# Reshaping a nanobody against the melibiose operon regulatory protein

The target is the melibiose operon regulatory protein from Bacillota, and the sequence used here may be just one domain of it.

Target sequence: MSVGHCGRLFMQVLQTTPYEYLINYRIKKSLELLGKEKTTISQIALEVGFNDVSHFIQSFKKRMSITPKQYQKQLFSHQNNIQDI

Starting nanobody: EVQLVESGGGLVQPGGSLRLSCVGSGRTLNVYPLGWYRQAPGQEPEFLARINLGGKIDYADSVKGRFTISRDLAKSTVYLQMDYLKPEDTAVYYCNAGFELLGINAWGQGTQVTVSS

In silico complex, binder last:
């Protein structure tokens, strides 16, 4: 079974590639950290499995339409009066 | 954990208009993409409209020019204005908050829209 054939089967069953599925999972996990912890964007990227902060930010923005920092600001400004740093 | 409740459905004559409302609670709506779907009996759910977190709006071709999505985040509400209604628009309409690709989805209970003479 070729790599291309395996990728096509993944698309038919999971509606995504294995790589995209992993990235989506990591982005989903980052939402929890952005909302519950006072940590840097770089620390969150590493925590969820990215080794490149720029890749995390680009991947996040592709799926979320805003940057991780913008998401964090929107979340804390409206849901919680505790100050961010 | 965001909870959604739709309202504003009903019976309307062809060519008429309705405005659907969807009120969110539990979590602020400003951190979710917001959308509307519909499902007629025996059919698959159909995407209608979405506002993403950046404010970009997308419509399905079937409703473009007739339906308008909007939101009032201060009231925790998303709207669907439906104009020039046709019998083919008869369905249960659902609002949605979440990220489909991330498996984060909240759905309302649905509101019935019936377009008939």
């Amino acid at each position: 079974m070729s790599v291309g054939h395996c990728g096509r089967l993944f698309m038919q069953v999971l509606q995504t590639t294995p790589y995209e599925y992993l990235i989506n999972y990591r982005i989903k996990k980052s939402l929890e950290l952005l909302g519950k912890e006072k940590t840097t964007i770089s620390q969150i990227a590493l925590e969820v499995g990215f080794n490149d902060v720029s890749h995390f930010i680009q991947s996040f923005k592709k799926r979320m339409s805003i940057t991780p920092k913008q998401y964090q600001k929107q979340l804390f400004s409206h849901q919680n009066n505790i100050q961010d740093i | 954990e965001v909870q959604l409740v739709e309202s504003g459905g009903g019976l309307v004559q062809p060519g008429g208009s309705l405005r659907l409302s969807c009120v969110g609670s539990g979590r602020t709506l400003n951190v979710y993409p917001l959308g509307w779907y519909r499902q007629a009996p025996g059919q698959e759910p159909e995407f209608l409209a979405r506002i993403n977190l950046g404010g970009k709006i997308d419509y399905a071709d079937s409703v473009k020019g007739r339906f308008t999505i909007s939101r009032d985040l201060a009231k925790s509400t998303v709207y669907l204005q439906m104009d020039y209604l046709k019998p083919e628009d008869t369905a249960v309409y659902y609002c949605n908050a979440g990220f489909e690709l991330l498996g984060i989805n909240a759905w309302g209970q649905g509101t019935q829209v019936t377009v008939s003479s």

The site is largely helical, with target Asn24, Ile27 and Lys28 in one part and the stretch from Met64 to His78 in the other. In the nanobody's CDR1, Asn30 hydrogen-bonds to target Gln74 and His78, and Val31 lies against target Tyr71, Gln74 and Leu75. In CDR2, Asn52 hydrogen-bonds to target Ser65, and Leu53 rests on target Ile66. In CDR3, Phe99 meets target Met64, Leu102 spans target Asn24, Ile27 and Lys28, and Ile104 leans on that same lysine.

Numbering runs sequentially along each chain rather than by an antibody scheme, and every substitution is in the nanobody. Each mutant is compared with the parent sequence, meaning the best design up to that point. All structures and outcomes here come from prediction, and none has been measured.

## Thr28 to Ile and Leu53 to Gly

This mutant comes out far behind in the prediction, and the starting sequence stays. Thr28 only grazes target His78, whereas Leu53 lies against target Ile66. Glycine removes that hydrophobic side chain, which is a plausible cause, but the mutant has no reliable pose and the two effects cannot be separated.

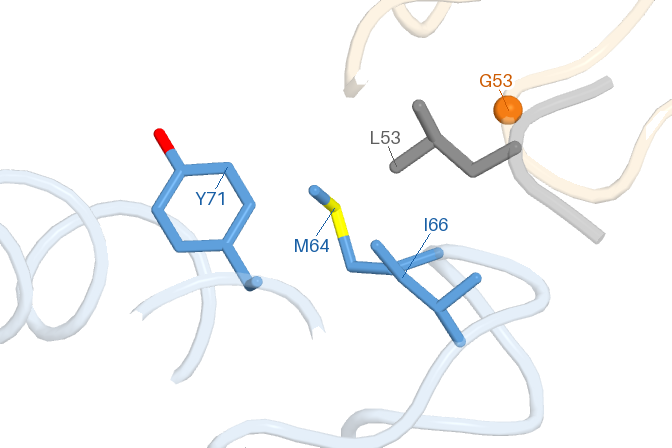
Leu53 to Gly near target Met64, Ile66 and Tyr71, with the old side chain in gray, the new residue in orange and the target's residues in blue. Only one of the repeated predictions is pictured each time, with dashes for its possible hydrogen bonds; the text counts only contacts that most of the models share.

## Tyr32 to Arg, Gly103 to Ser and Ile104 to Trp

Together these rank lower and are dropped. In the parent sequence, Tyr32 has no steady partner, Gly103 brushes target Lys28, and Ile104 rests against it. The mutant cannot be placed with confidence, so its contacts offer no explanation.

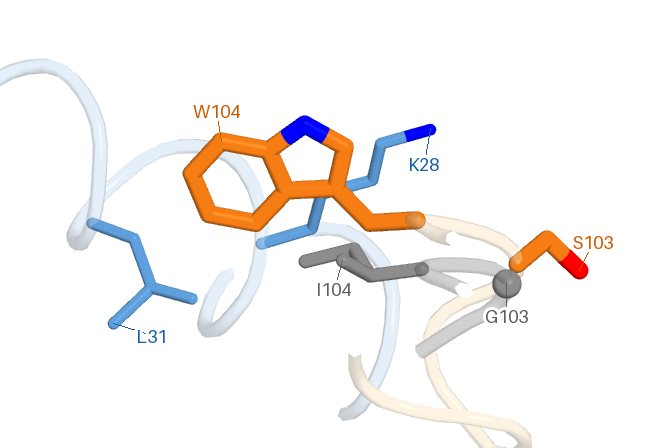
Ile104 to Trp and Gly103 to Ser beside target Lys28 and Leu31.

## Phe99 to Thr

Threonine at 99 makes a poorer predicted binder, so phenylalanine stays. The ring lies against target Met64, and a short, partly polar side chain probably covers the methionine less well. That remains an inference, since no dependable pose emerges.

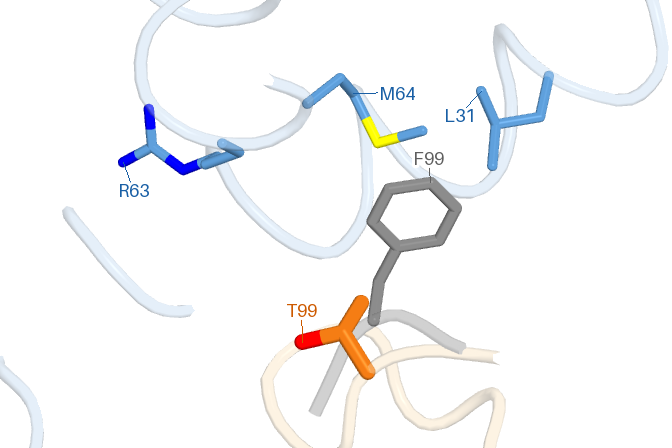
Phe99 to Thr with target Leu31, Arg63 and Met64.

## Leu53 to Arg, Leu101 to Tyr and Ile104 to Gln

The triple mutant ranks far lower and is discarded. Leu101 scarcely reaches target Asn24, but Leu53 and Ile104 offer nonpolar surfaces to target Ile66 and Lys28. Making one charged and the other polar may spoil both contacts, though there is no trustworthy pose to check.

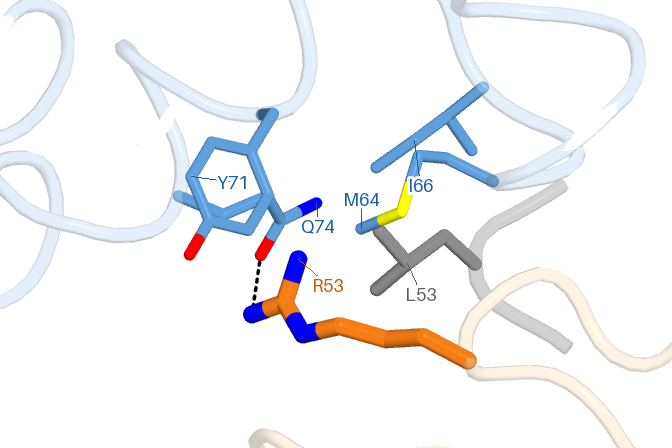
Leu53 to Arg among target Met64, Ile66, Tyr71 and Gln74.

## Asn30 to Ser and Leu101 to Pro

This pair comes out about level with the parent sequence, which is retained. In a shifted pose, Ser30 keeps the hydrogen bond from its backbone to target Gln74 and adds one to that residue's backbone, but loses asparagine's contacts with target His78. The exchange may be roughly even. Pro101, like the leucine, only skims target Asn24.

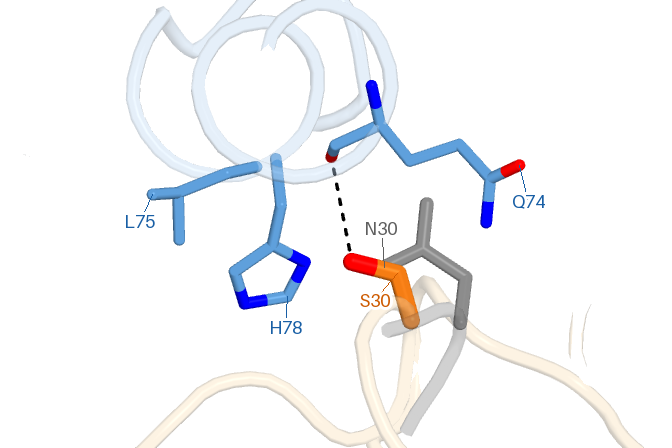
Asn30 to Ser beside target Gln74, Leu75 and His78.

## Val31 to Ile and Asn52 to Asp

With these two substitutions the ranking is essentially unchanged, and neither is kept. The pose moves, and Ile31 lies against target Tyr71 and Leu75 without valine's contact with target Gln74. Asp52, similar in shape to asparagine, preserves both the hydrogen bond and the packing with target Ser65.

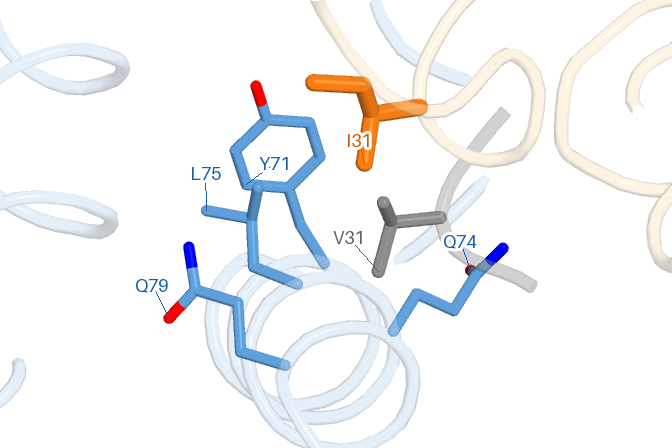
Val31 to Ile with target Tyr71, Gln74 and Leu75.

## Asn30 to Arg and Gly54 to Ala

This mutant comes out ahead in the prediction and becomes the parent sequence. Gly54 hardly touches target Ser65 and Ile66, while alanine, one methyl larger, settles against the serine. Arg30 gives up the hydrogen bonds to target Gln74 and His78 and merely brushes them, and in the shifted pose Val31 also leaves target Gln74. The contacts do not readily explain the gain, and neither substitution can take the credit alone.

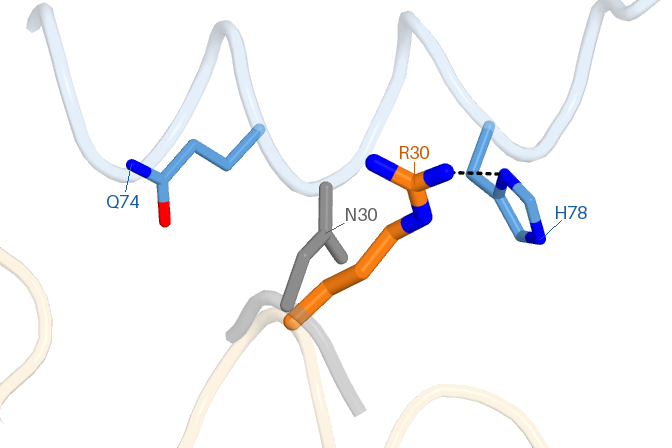
Asn30 to Arg near target Gln74 and His78.

## Ile104 to Trp

Tryptophan at 104 ranks lower, so isoleucine remains. The pose shifts, but the indole finds only target Lys28, the partner isoleucine already has. In this setting the extra bulk seems to bring no additional packing.

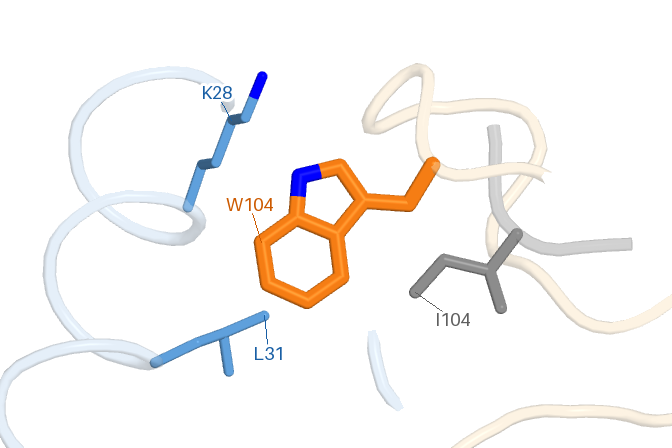
Ile104 to Trp beside target Lys28 and Leu31.

## Val31 to Ile, Tyr32 to Arg and Phe99 to Ile

These three give a better predicted binder, and all are carried forward. Ile31 keeps valine's contacts with target Tyr71 and Leu75, Ile99 takes over from phenylalanine on target Met64, and Arg32, like the tyrosine, has no steady partner. With the partners unchanged, the source of the gain is unclear. It does appear that an aliphatic side chain can serve against the methionine.

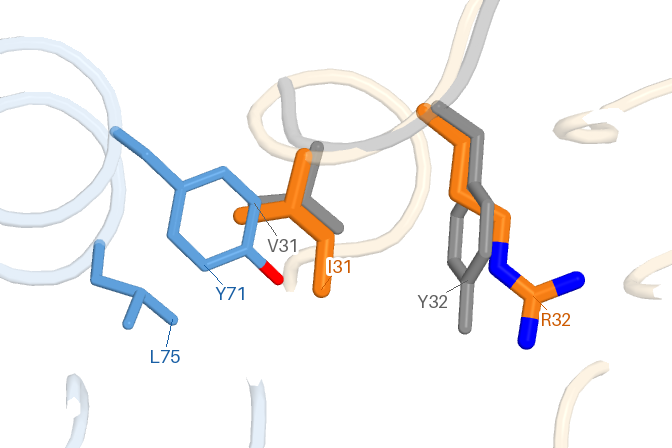
Val31 to Ile and Tyr32 to Arg with target Tyr71 and Leu75.

## Arg30 to Glu and Ile104 to Phe

The pair falls behind in the prediction and is not adopted. Where Arg30 grazes target Gln74 and Ser77, Glu30 hydrogen-bonds through its backbone to target Gln74 and lies against target His78. Phe104 trades target Lys28 for target Leu31, and the shifted pose loses a hydrogen bond that the parent sequence makes from the Leu101 backbone to target Asn24. These losses or the charge reversal could be responsible.

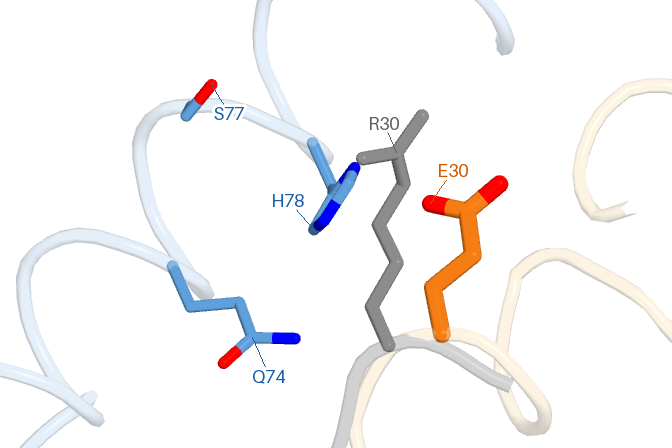
Arg30 to Glu near target Gln74, Ser77 and His78.

## Arg27 to Met, Leu53 to Tyr and Leu102 to Trp

This combination is a far poorer predicted binder and is set aside. In the parent sequence, Arg27 lies along target Leu75 and hydrogen-bonds to its backbone, Leu53 meets target Ile66, and Leu102 sits among target Asn24, Ile27 and Arg63. Methionine lacks arginine's side-chain donors, and the two aromatics may be too bulky, but without a credible pose the blame cannot be divided.

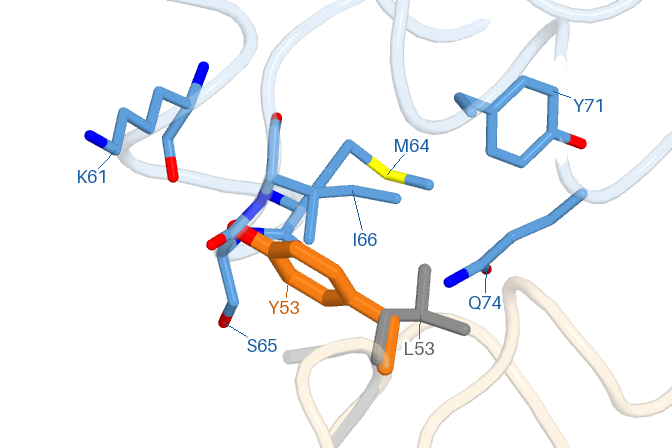
Leu53 to Tyr, with the mutant laid onto the earlier design's pose, near target Met64, Ser65, Ile66 and Tyr71.

## Ile104 to Trp alongside Ile31, Arg32 and Ile99

Tryptophan at 104 ranks higher here and joins the parent sequence. Isoleucine reaches only target Lys28, whereas the indole spans target Lys28, Leu31 and Met64, side chains that offer a broad ring plenty of nonpolar surface. As the pose shifts, Arg27 gains a hydrogen bond to the backbone of target Gln74, and the backbones of Ile31 and Gly103 bond to target Tyr71 and Lys28, respectively. The bond from Leu101 to target Asn24 is lost.

The same substitution ranks lower before Ile31, Arg32 and Ile99 arrive, so its value depends on that background. Perhaps replacing Phe99 leaves room beside target Met64, although no mutant tests this separately.

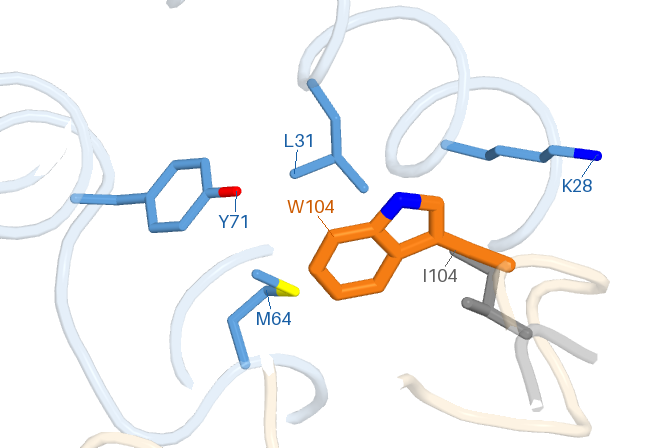
Ile104 to Trp with target Lys28, Leu31, Met64 and Tyr71.

## Ile31 to Ser, Leu101 to Pro and Gly103 to Asp

The prediction puts this mutant far behind, and the parent sequence stands. Ser31 loses isoleucine's packing against target Leu75 and its backbone hydrogen bond to target Tyr71. Pro101 gains a backbone bond to target Asn24, and Asp103 keeps the one to target Lys28. In the altered pose Arg30 meets target His78, but Arg27 loses its bond to target Gln74 and Leu102 leaves target Arg63. Lost hydrophobic contact at binder position 31 is a likely contributor, though it is not isolated.

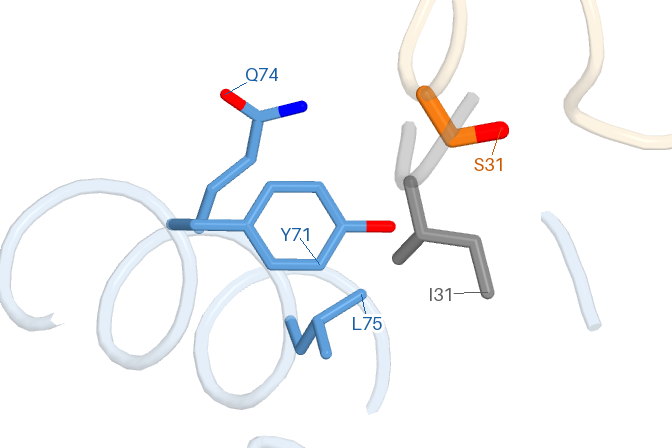
Ile31 to Ser beside target Tyr71, Gln74 and Leu75.

## Leu53 to Tyr and Leu102 to Asp

Replacing both leucines gives a much lower ranking, so both stay. Leu53 now contacts target Tyr71 as well as Ile66, and Leu102 lies against target Asn24, Ile27 and Arg63. Tyrosine may crowd the first site, and aspartate would bring a charge beside the target's nonpolar Ile27. The mutant's placement is too uncertain to confirm either idea.

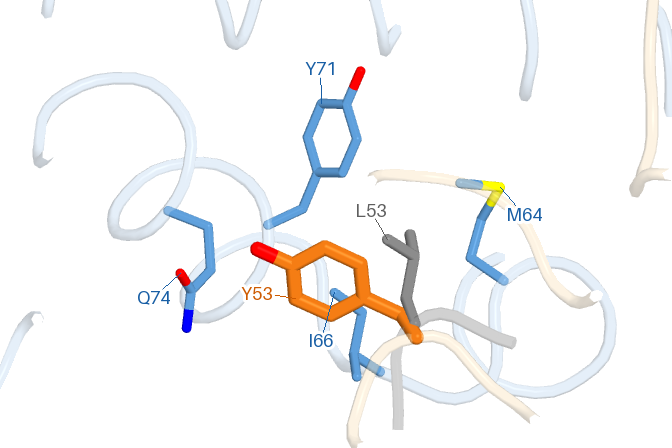
Leu53 to Tyr among target Met64, Ile66, Tyr71 and Gln74.

## Trp104 to Phe

Phenylalanine at 104 makes a far poorer predicted binder, and tryptophan is retained. The smaller ring keeps target Leu31 but loses target Lys28 and Met64. The hydrogen bonds that accompany tryptophan, from Arg27, Ile31 and Gly103 to target Gln74, Tyr71 and Lys28, also disappear. Since this is a single substitution, it suggests that the indole's full reach supports contacts in both CDR1 and CDR3.

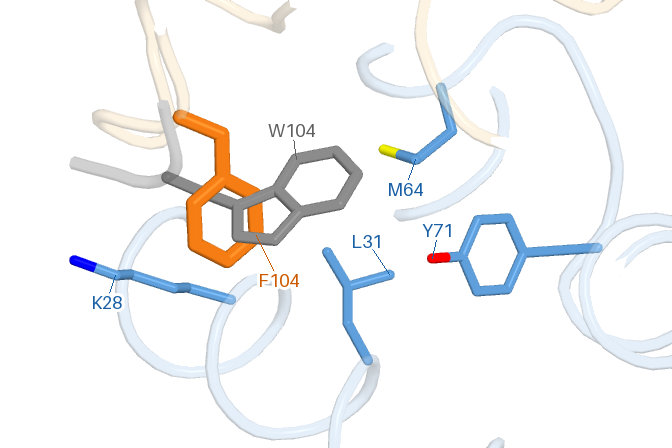
Trp104 to Phe with target Lys28, Leu31, Met64 and Tyr71.

## Ile31 to Val and Ile99 to Asn

This pair ranks far lower and is dropped. Val31 still lies against target Leu75, and packing replaces its backbone hydrogen bond to target Tyr71. Asn99 leaves target Met64 and bonds to the backbone of target Arg63, while Leu101 regains its backbone bond to target Asn24. Given the threonine result, I suspect the polar residue at 99, although valine may contribute.

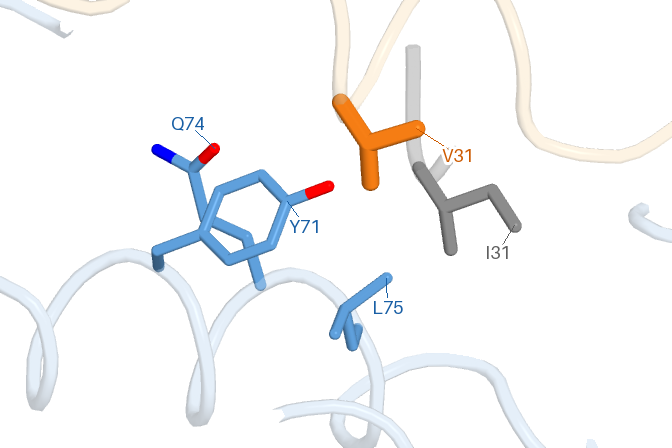
Ile31 to Val near target Tyr71, Gln74 and Leu75.

## Arg27 to Tyr and Ile31 to Leu

The double mutant comes out behind in the prediction and is not kept. Tyr27 loses arginine's hydrogen bonds to the backbone of target Gln74 and Leu75, and only brushes the latter. The binder's new Leu31 contacts target Tyr71, Gln74 and Leu75 but lacks the backbone bond to that tyrosine, which Leu53 also leaves. Arginine's long, donor-rich side chain probably suits backbone carbonyls better than a rigid ring does, though either substitution could matter.

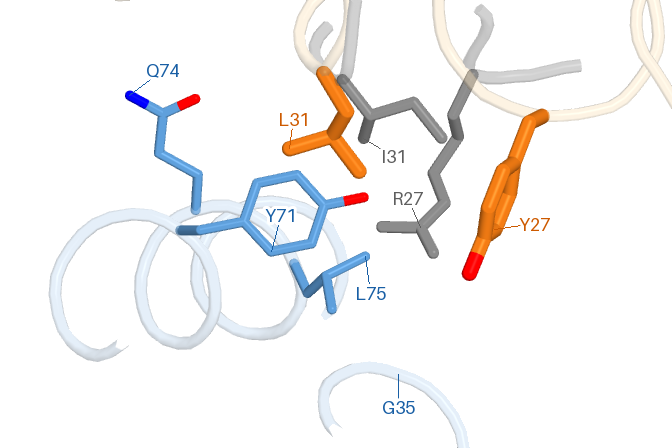
Arg27 to Tyr and Ile31 to Leu, with the old binder laid onto the new pose, near target Tyr71, Gln74 and Leu75.

## Arg30 to Leu, Ala54 to Gly and Trp104 to Ile

These substitutions rank far below the parent sequence, which is unchanged. Ile104 reaches only target Lys28, and the shifted pose loses the same hydrogen bonds as with Trp104 to Phe, pointing to the missing indole as a likely cause. Leu30 gains a backbone bond to target Gln74 and contact with target His78, and Leu101 bonds to target Asn24, evidently without compensating. Position 54 barely meets target Ser65 and Ile66 with either residue.

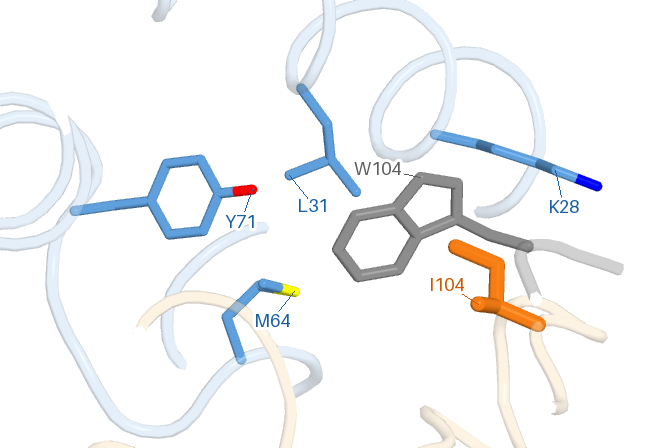
Trp104 to Ile beside target Lys28, Leu31, Met64 and Tyr71.

## Leu102 to Gln

Glutamine at 102 gives a poorer predicted binder, so leucine stays. Gln102 leaves target Ile27 and Arg63 to lie against target Tyr21, Asn24, Tyr25 and Lys28, with hydrogen bonds to target Tyr21 and Lys28. Arg30 picks up target His78, and Leu101 picks up target Asn24 and Ile27. However, Ile99 comes off target Met64, and Arg27 and Gly103 lose their bonds to target Gln74 and Lys28. The new polar contacts apparently do not repay what they displace.

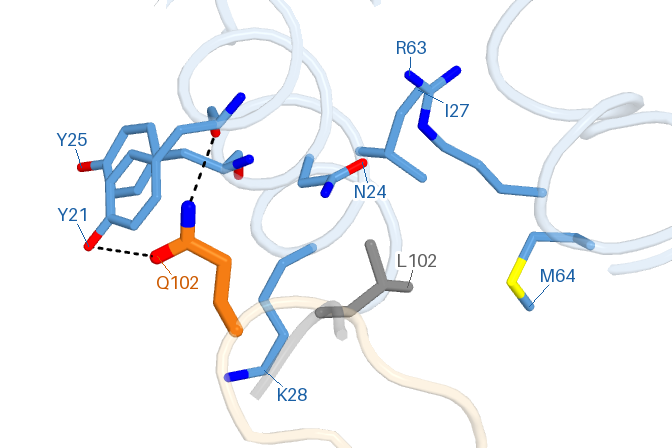
Leu102 to Gln among target Tyr21, Asn24, Tyr25, Ile27, Lys28 and Arg63.

## The final design

The best design carries Asn30 to Arg, Val31 to Ile, Tyr32 to Arg, Gly54 to Ala, Phe99 to Ile and Ile104 to Trp. It ranks far higher than the starting nanobody, and its interface is predicted with moderate confidence.

Final nanobody: EVQLVESGGGLVQPGGSLRLSCVGSGRTLRIRPLGWYRQAPGQEPEFLARINLAGKIDYADSVKGRFTISRDLAKSTVYLQMDYLKPEDTAVYYCNAGIELLGWNAWGQGTQVTVSS

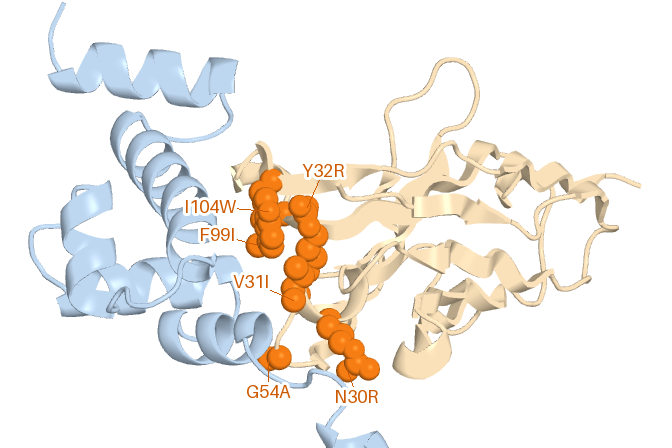
The whole final complex, with the target in pale blue, the binder in pale orange and the side chains that differ from the start as orange spheres.

## What this target wants from a binder

The predictions favor a hydrophobic CDR3 face, with Trp104 across target Lys28, Leu31 and Met64, Ile99 on target Met64, and Leu102 against target Asn24, Ile27 and Arg63. The Gly103 backbone adds a hydrogen bond to target Lys28. Tryptophan has the clearest single-substitution support, but only in the background containing Ile31, Arg32 and Ile99.

In CDR1, they favor Arg27 bonding to the backbone of target Gln74 and Leu75, and a branched nonpolar residue such as Ile31 on target Leu75, with its backbone bonded to target Tyr71. In CDR2, a short polar residue such as Asn52 serves target Ser65, while Leu53 covers target Ile66 and Tyr71. Arg30, Arg32 and Ala54 end up with little contact, and their individual worth is unresolved.

The predictions disfavor polar side chains at binder positions 99 and 102, even when they add hydrogen bonds, and a smaller residue at 104 once tryptophan is seated. Glycine, arginine and tyrosine at 53 also look best avoided: every mutant carrying one ranks far lower, although each has other substitutions too.